Client: The target is a VapC family toxin from a type II toxin-antitoxin system of Algoriphagus: MRIFFDVNTILDFFLERSPNQSVVNSLFEKLDQGKITGFITISVIQTCSYYLAQAKGTQVTKEIVGIICRKFQLIEGTKMDVMSAVESSHDDIEDAIHFFTCLSNGIQ

The starting nanobody, numbered sequentially, is: QVQLVESGGGLVQPRGSLRLSCAASGFTKGIYAISWYRQAPGKEREMVSTIIFRNDSTNYSDSVKGRFTISRDNAKNTVYLHMNSLKPEDTAVYYCNALRDFYLPWGQGTQVTVSS

A model of the two together, with the target as the first chain:
């Protein structure tokens, strides 16, 4: 199963902040067991790093980013993916960019 | 599984000292960091100090910097928090937490009470 992970899912796990924390924990357990393949963008890593550093400090955040890079597969968006998002009817431009990036990388 | 057990909490007078211990057991290979957190009644849990296992680098919150020292016994999977110059504001339950891939175990907590 191939799943894209957004900022909120990653922060919910590492900051233990979800009202459905057991569901989030189960998702990361499946990722760790290899039952799912997780995909992430550099922009998601950058945004997560900002919030993780505020909560856990810079040193722990570097270790977390290392774990993320080893456990996730990185995908990249292109100018074409961004322009598709701009031209779409999606209301949230960040989500639209992720959607078209996933489509161009054969995810979902 | 990794299990964490805190010890060393207690009642202490202002300007006193305590040493907390966080003993890690079970499958401890691959721990990246151990952090101390504290939670006072009615407040959110806050980071106090961290030690990184890869290089033994340390970090402290501004509220404890210069008064608290984190250290580890490299051979024993035990992390210490040396607390000096204790203030009533340091009164809290102290927890240790480990970072090990996608596993974030917590200890049960140990109470530190600084009375006036």
């Amino acid at each position: 199963m191939r799943i894209f992970f957004d900022v909120n899912t990653i922060l919910d796990f590492f900051l233990e902040r979800s009202p459905n924390q057991s569901v989030v924990n189960s998702l990361f357990e499946k990722l760790d067991q290899g039952k799912i393949t997780g995909f992430i963008t550099i922009s998601v890593i950058q945004t997560c790093s900002y919030y993780l550093a505020q909560a856990k400090g810079t040193q722990v955040t570097k270790e977390i980013v290392g774990i993320i890079c080893r456990k996730f597969q990185l995908i990249e968006g292109t100018k074409m993916d961004v322009m598709s998002a701009v031209e779409s009817s999606h209301d949230d431009i960040e989500d639209a960019i992720h959607f078209f990036t996933c489509l161009s990388n054969g995810i979902q | 599984q990794v299990q964490l057990v805190e010890s060393g909490g207690g009642l202490v007078q202002p300007r006193g000292s305590l040493r907390l211990s966080c003993a890690a057991s079970g499958f401890t290979k691959g721990i990246y960091a151990i952090s101390w957190y504290r939670q006072a009644p009615g407040k959110e849990r806050e980071m106090v100090s961290t030690i990184i296992f890869r290089n033994d680098s340390t970090n402290y919150s501004d509220s404890v910097k210069g008064r608290f020292t984190i250290s580890r016994d490299n051979a024993k999977n035990t992390v210490y928090l040396h607390m000096n110059s204790l203030k009533p504001e340091d009164t809290a339950v102290y927890y240790c937490n480990a970072l090990r891939d996608f596993y974030l175990p917590w200890g049960q907590g140990t109470q530190v009470t600084v009375s006036s």

Consultant: Every structure and binding effect described here is a computed prediction, not a measurement.

Client: The first trial swaps binder phenylalanine 102 to tyrosine. This CDR3 residue rests against the target's Phe13, Phe14, Phe28, Leu31, Asp32, Ile67, Lys71 and Phe72. What happens?

Consultant: It is expected to hurt badly, and no reliable binding pose emerges. The pocket is mostly hydrophobic, so burying a hydroxyl there may be costly.

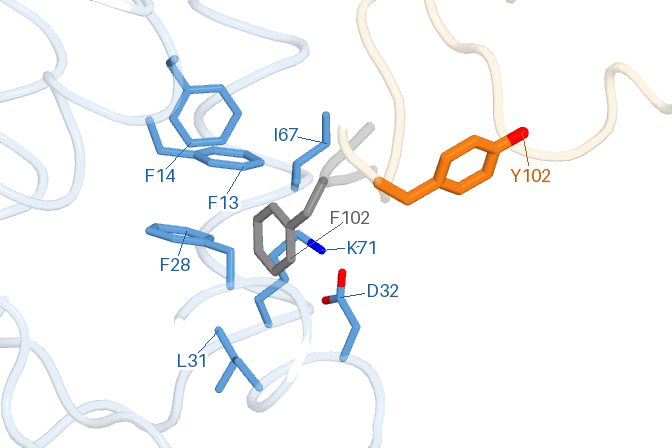
Phenylalanine 102 to tyrosine, with the old side chain gray, the new one orange, and target residues including Phe13, Phe28 and Ile67 blue. Only one of the repeated predictions is pictured each time, with dashes for its possible hydrogen bonds; the text follows the consensus of the predictions, so the two can differ.

Client: What about phenylalanine 102 to alanine, in that same pocket?

Consultant: It is far inferior by the score, with no dependable placement. A methyl group cannot fill the ring's space, and the starting design seems to rely on that packing.

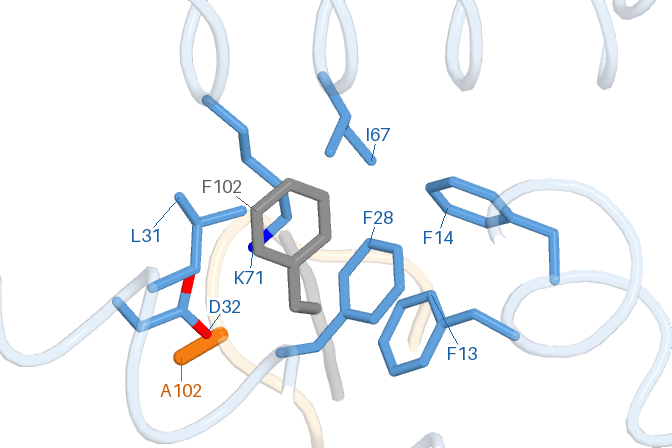
Phenylalanine 102 to alanine, beside the target's Phe13, Phe14 and Phe28.

Client: And phenylalanine 102 to aspartate?

Consultant: That underperforms severely in silico, and its position on the target is uncertain. A short, charged side chain gives up the ring's packing, which this design may have too few other supports to spare.

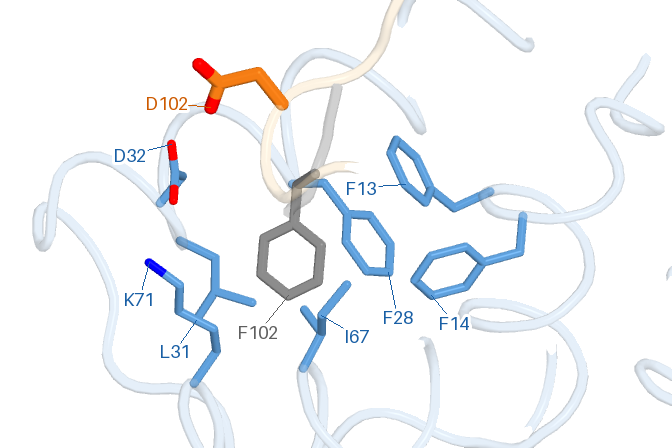
Phenylalanine 102 to aspartate, overlaid on the earlier pose near the target's Phe28, Leu31 and Asp32.

Client: Next are two CDR2 swaps, threonine 50 to isoleucine and arginine 54 to asparagine. Thr50 touches the target's Val60, and Arg54 forms a salt bridge with its Glu63.

Consultant: Together they are expected to hurt greatly, and the model finds no convincing arrangement. Asparagine cannot keep the salt bridge, and isoleucine might crowd Val60, but either swap could be responsible.

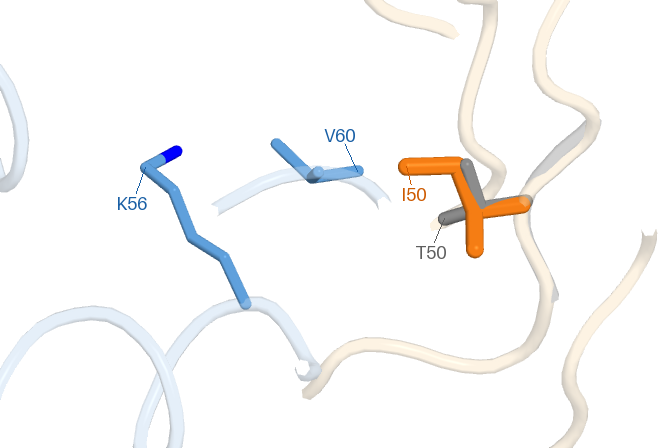
Threonine 50 to isoleucine, overlaid on the earlier pose beside the target's Lys56 and Val60.

Client: How does leucine 104 to serine fare? This CDR3 leucine lies against the target's Phe13 and Phe14.

Consultant: By the score it is much inferior, and it has no trustworthy pose. Small, polar serine probably leaves those two rings without a hydrophobic partner.

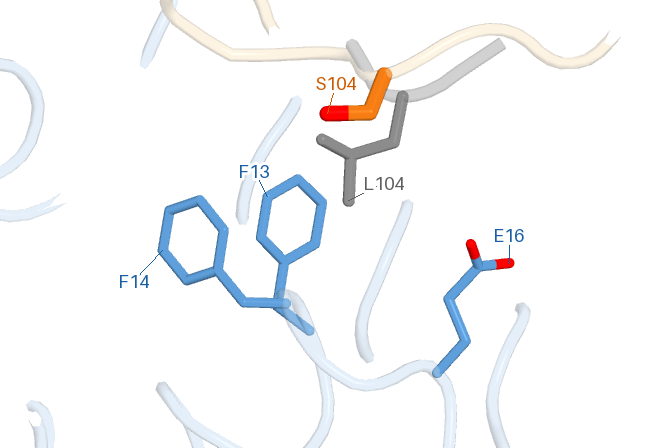
Leucine 104 to serine, near the target's Phe13, Phe14 and Glu16.

Client: Now arginine 100 to leucine, also in CDR3. The arginine makes no consistent contact with the target.

Consultant: This outperforms the start in silico and becomes the current lead. Leu100 only grazes the target's Ile67, while the binder's Lys29 gains a salt bridge to the target's Asp32. The benefit may be indirect, perhaps through how the loops settle.

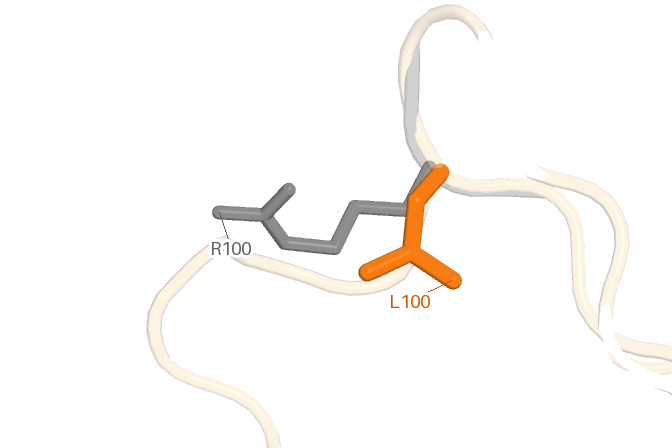
Arginine 100 to leucine, with no target residue near enough to draw.

Client: From there, what does leucine 104 to aspartate do at the target's Phe13 and Phe14?

Consultant: It is expected to hurt a great deal, leaving no credible docked structure. As with serine, hydrophobic cover is probably lost, and the acid may also sit poorly near the target's Glu16.

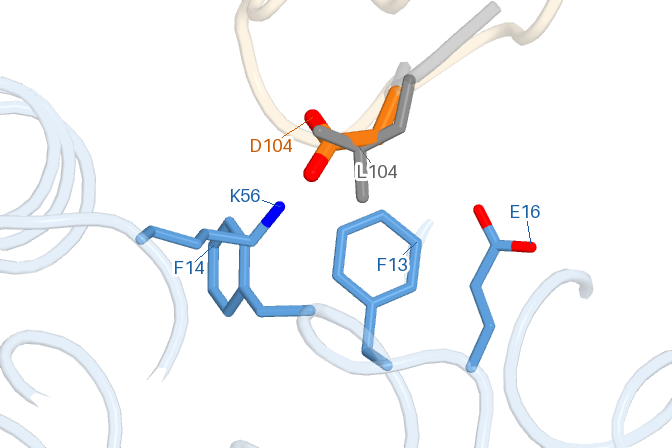
Leucine 104 to aspartate, with the target's Phe13, Phe14, Glu16 and Lys56.

Client: Consider serine 35 to asparagine in CDR1, with asparagine 97 to arginine in CDR3. The old residues brush the target's Val60 and Lys56, respectively.

Consultant: The pair falls far short of the current lead in silico. Asn35 still just brushes Val60. Arg97 forms a salt bridge with the target's Glu16 but brings positive charge near Lys56. Although binder Tyr32 gains packing on the target's Arg70, binder Thr50 leaves Val60 and binder Trp106 loses its hydrogen bond to Glu16. The new bridge apparently cannot pay for the disruption, whichever swap causes it.

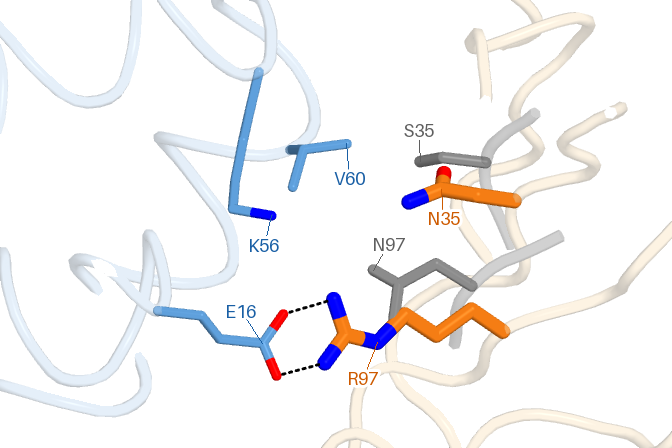
Asparagine 97 to arginine and serine 35 to asparagine, near the target's Glu16, Lys56 and Val60.

Client: What about aspartate 56 to glycine with serine 57 to lysine, in CDR2? Asp56 has no lasting target contact, and Ser57 hydrogen-bonds to the target's Gln59.

Consultant: This design is superior by the score, so both swaps carry forward. Gly56 makes no regular contact either. Lys57 packs along Gln59, despite approaching the target's positive Lys62, and the binder's Asn59 gains a hydrogen bond to the Gln59 backbone. The loop may seat better, though neither swap can be credited alone.

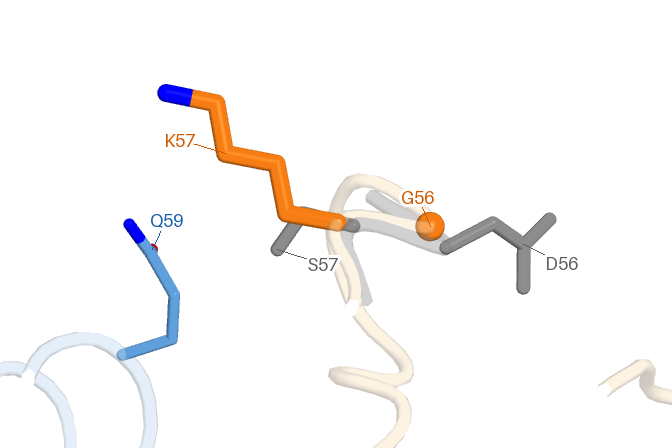
Serine 57 to lysine and aspartate 56 to glycine, beside the target's Gln59.

Client: Then take asparagine 59 to threonine with phenylalanine 102 to tryptophan. Binder Asn59 packs on the target's Gln59 and bonds to its backbone, while Phe102 fills the hydrophobic pocket.

Consultant: The combination is expected to hurt. Thr59 keeps the packing but loses the hydrogen bond, and Trp102 touches the same residues as phenylalanine. The missing bond or the bulkier ring could account for it.

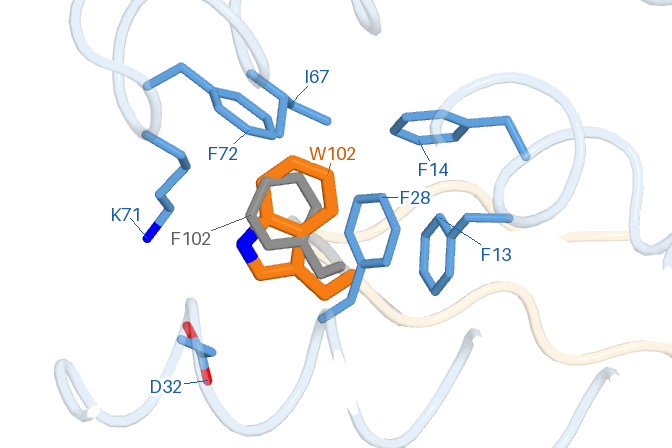
Phenylalanine 102 to tryptophan, among the target's Phe13, Phe14, Phe28 and Phe72.

Client: How about leucine 99 to asparagine? This CDR3 leucine presses against the target's Glu63, Ile64 and Ile67.

Consultant: It underperforms by a wide margin in silico. Asn99 makes only glancing contact with the target's Lys56 and Val60. Neighbouring contacts rearrange, and binder Tyr32 loses its hydrogen bond to the target's Arg70. A polar amide is probably a poor match for two isoleucines.

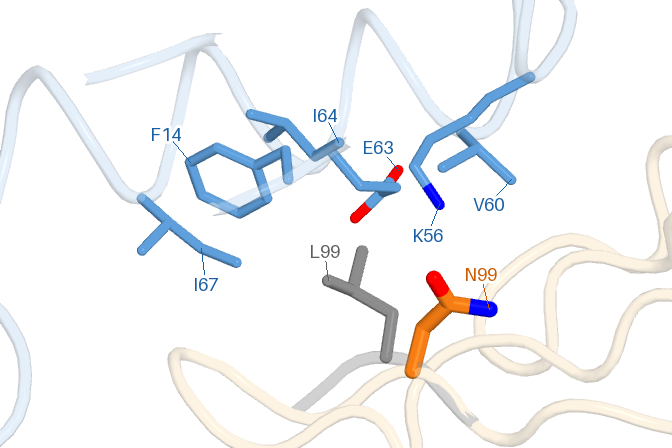
Leucine 99 to asparagine, with the target's Lys56, Val60, Glu63, Ile64 and Ile67.

Client: And phenylalanine 53 to serine? That CDR2 ring has no stable contact with the target.

Consultant: The swap is expected to help, and it joins the current lead. Ser53 stays off the target too, but binder Tyr32 now packs on the target's Glu63 and binder Asn59 on its Gly57, while binder Arg54 nears its like-charged Lys62. Removing an unused ring may let neighbouring residues settle closer.

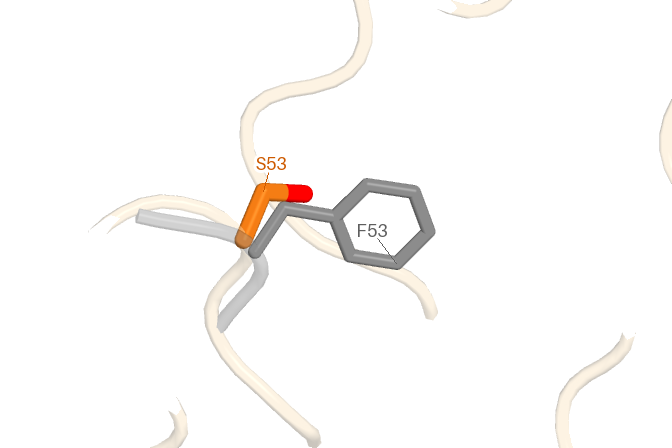
Phenylalanine 53 to serine, with no target residue within drawing range.

Client: This trial pairs phenylalanine 102 to proline with leucine 104 to phenylalanine. Both old residues touch the target's Phe13 and Phe14, with Phe102 reaching across the pocket.

Consultant: By the score, the pair is inferior. Pro102 only skims the target's Phe13 and Asp32, while Phe104 keeps both rings and reaches its Glu16. Binder Tyr32 and Leu99 come off the target's Glu63, and binder Tyr37 loses its hydrogen bond to the target's Lys56. The interface seems to shift, for which either swap might be to blame.

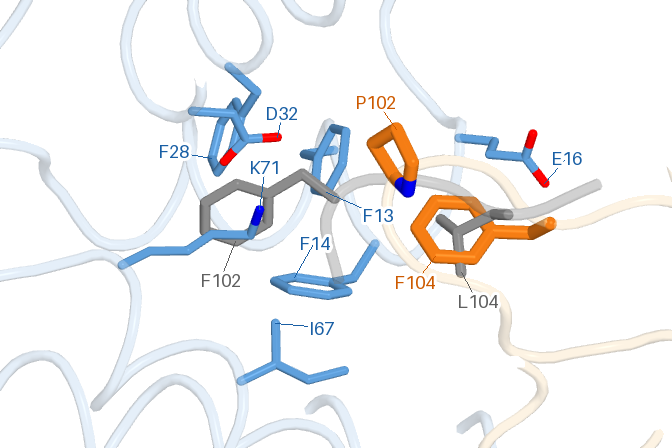
Phenylalanine 102 to proline and leucine 104 to phenylalanine, near the target's Phe13, Phe14 and Glu16.

Client: What does leucine 99 to valine do to the packing on the target's Glu63, Ile64 and Ile67?

Consultant: It underperforms the current lead in silico. Val99 only just reaches the target's Val60, Ile64 and Ile67, and binder Asn59 slips off the target's Gly57. Valine is hydrophobic but probably too short.

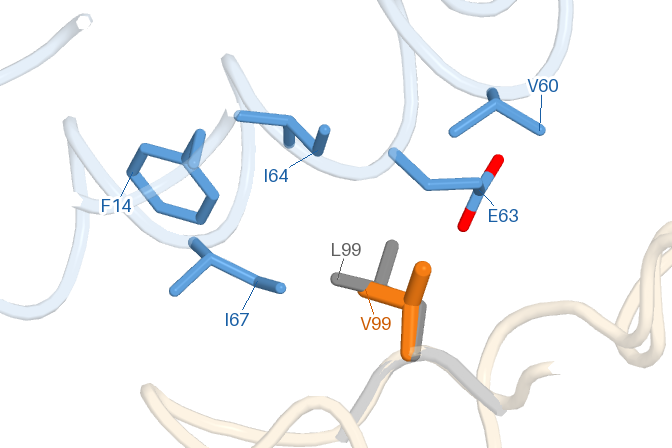
Leucine 99 to valine, beside the target's Val60, Ile64 and Ile67.

Client: Next is lysine 57 to arginine. The binder's lysine lies along the target's Gln59, close to its Lys62.

Consultant: The two are about level by the score, so lysine stays. Arginine keeps both the packing and the nearness to like charge, suggesting that either long, positive side chain serves.

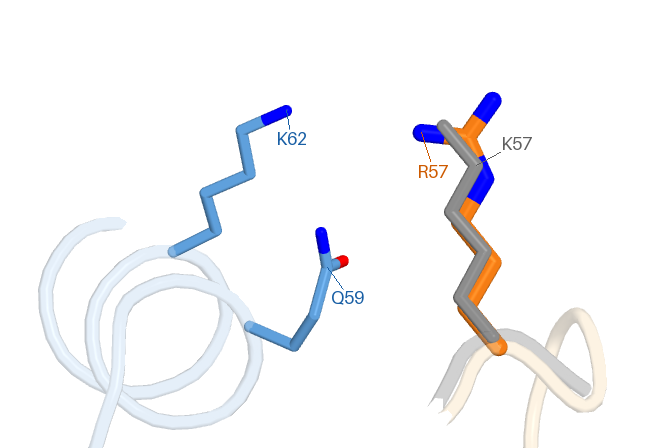
Lysine 57 to arginine, with the target's Gln59 and Lys62.

Client: What about phenylalanine 102 to aspartate again, now in the current lead, where the ring fills the same pocket?

Consultant: This time it is expected to make little difference, and the lead keeps phenylalanine. Asp102 hardly meets the target's Phe13 and Asp32. Binder Asp101 trades its salt bridge and packing with the target's Lys71 for a backbone hydrogen bond, and gains packing on the target's Ile67. The swaps kept since the start may make the ring less essential, but the contacts don't fully explain how so much packing can go at so little cost.

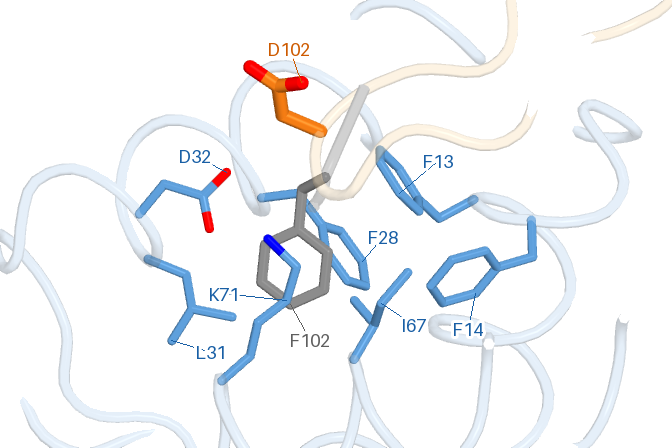
Phenylalanine 102 to aspartate, with the target's Phe13, Phe28, Asp32 and Lys71.

Client: Suppose we combine aspartate 101 to glutamine with phenylalanine 102 to leucine. In CDR3, Asp101 packs and forms a salt bridge with the target's Lys71, next to the pocket holding Phe102.

Consultant: That is inferior by the score. Gln101 keeps the packing without the bridge, and Leu102 no longer reaches the target's Phe14, Ile67 or Phe72. Both losses could matter, but the previous trial tolerates similar ones, so the cause is unclear.

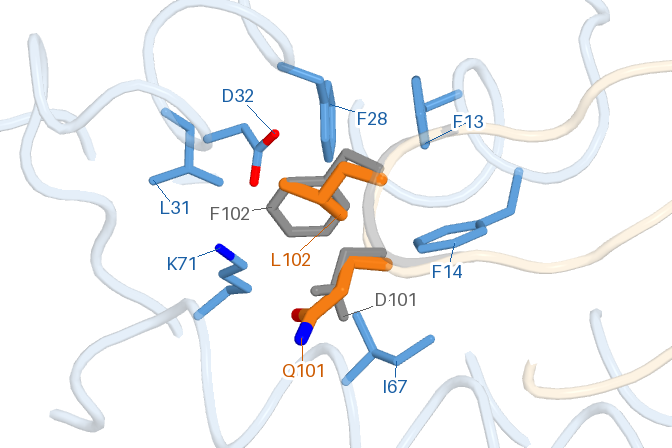
Phenylalanine 102 to leucine and aspartate 101 to glutamine, near the target's Phe13, Phe28 and Lys71.

Client: And tyrosine 32 to asparagine? This CDR1 tyrosine rests on the target's Glu63 and Ile67 and hydrogen-bonds to its Arg70.

Consultant: In silico it roughly matches the current lead, which is retained. Asn32 merely grazes Ile67, but binder Asp101 picks up packing there and a salt bridge to Arg70, possibly making up the difference.

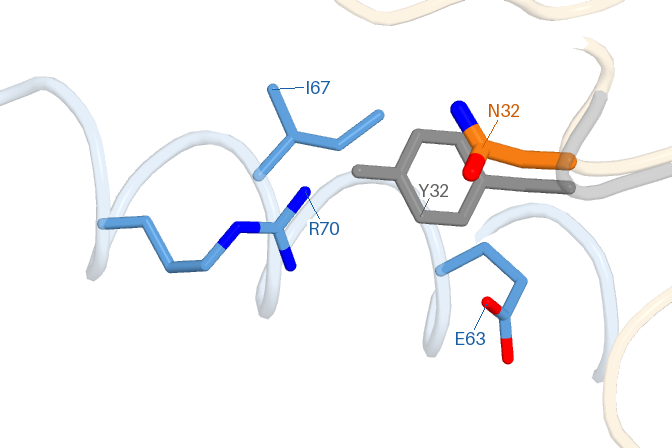
Tyrosine 32 to asparagine, beside the target's Glu63, Ile67 and Arg70.

Client: How does leucine 99 to threonine fare, where leucine meets the target's Glu63, Ile64 and Ile67?

Consultant: It is expected to hurt heavily. Thr99 has only faint contact with the target's Val60, Ile64 and Ile67. Threonine is shaped like valine but carries a hydroxyl, so its larger penalty suggests that polarity adds to the cost of being short.

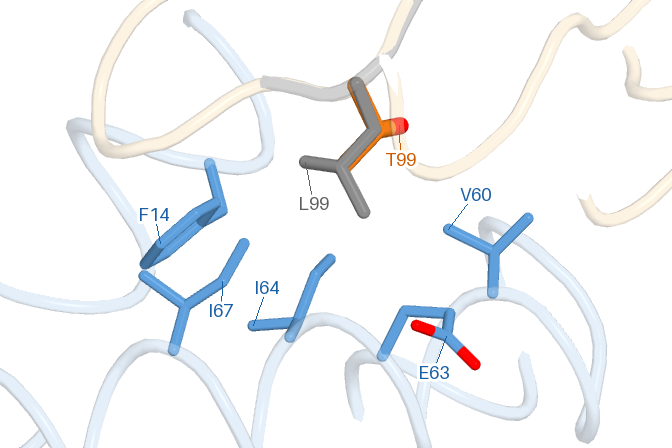
Leucine 99 to threonine, near the target's Val60, Ile64 and Ile67.

Client: Which design is best overall?

Consultant: The one combining phenylalanine 53 to serine, aspartate 56 to glycine, serine 57 to lysine and arginine 100 to leucine. It far outperforms the start in silico, with a confidently predicted interface. Its sequence is: QVQLVESGGGLVQPRGSLRLSCAASGFTKGIYAISWYRQAPGKEREMVSTIISRNGKTNYSDSVKGRFTISRDNAKNTVYLHMNSLKPEDTAVYYCNALLDFYLPWGQGTQVTVSS

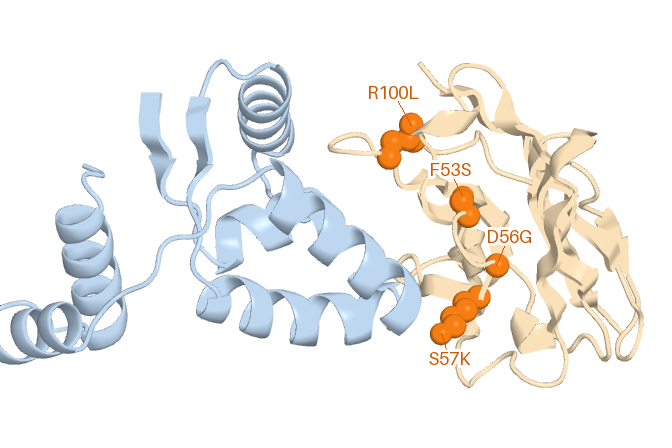
The whole final complex, with the target pale blue, the binder pale orange and side chains that differ from the start as orange spheres.

Client: So what does this target want from a binder?

Consultant: The predictions favor hydrophobic CDR3 side chains on the target's hydrophobic face. Binder position 99 prefers leucine, long and nonpolar enough to cover the target's Ile64 and Ile67, and 104 needs a nonpolar partner for its Phe13 and Phe14. Phenylalanine is the safest choice at 102, although an improved design tolerates aspartate.

Around that core, the modelled interface pairs binder Arg54 with the target's Glu63, Asp101 with its Lys71, Asn59 with its backbone at Gln59, and framework Tyr37 and Trp106 with its Lys56 and Glu16. These contacts seem worth keeping, though no trial isolates their value. Binder position 57 accepts lysine or arginine, and 32 tolerates asparagine. The predicted gains all involve residues with little direct contact, at binder positions 53, 100 and, together with 57, position 56.

The predictions argue against short or polar side chains at 99 and 104, against tyrosine or alanine at 102 in the starting design, and against enlarging 35 and 97 together, even when that adds a salt bridge.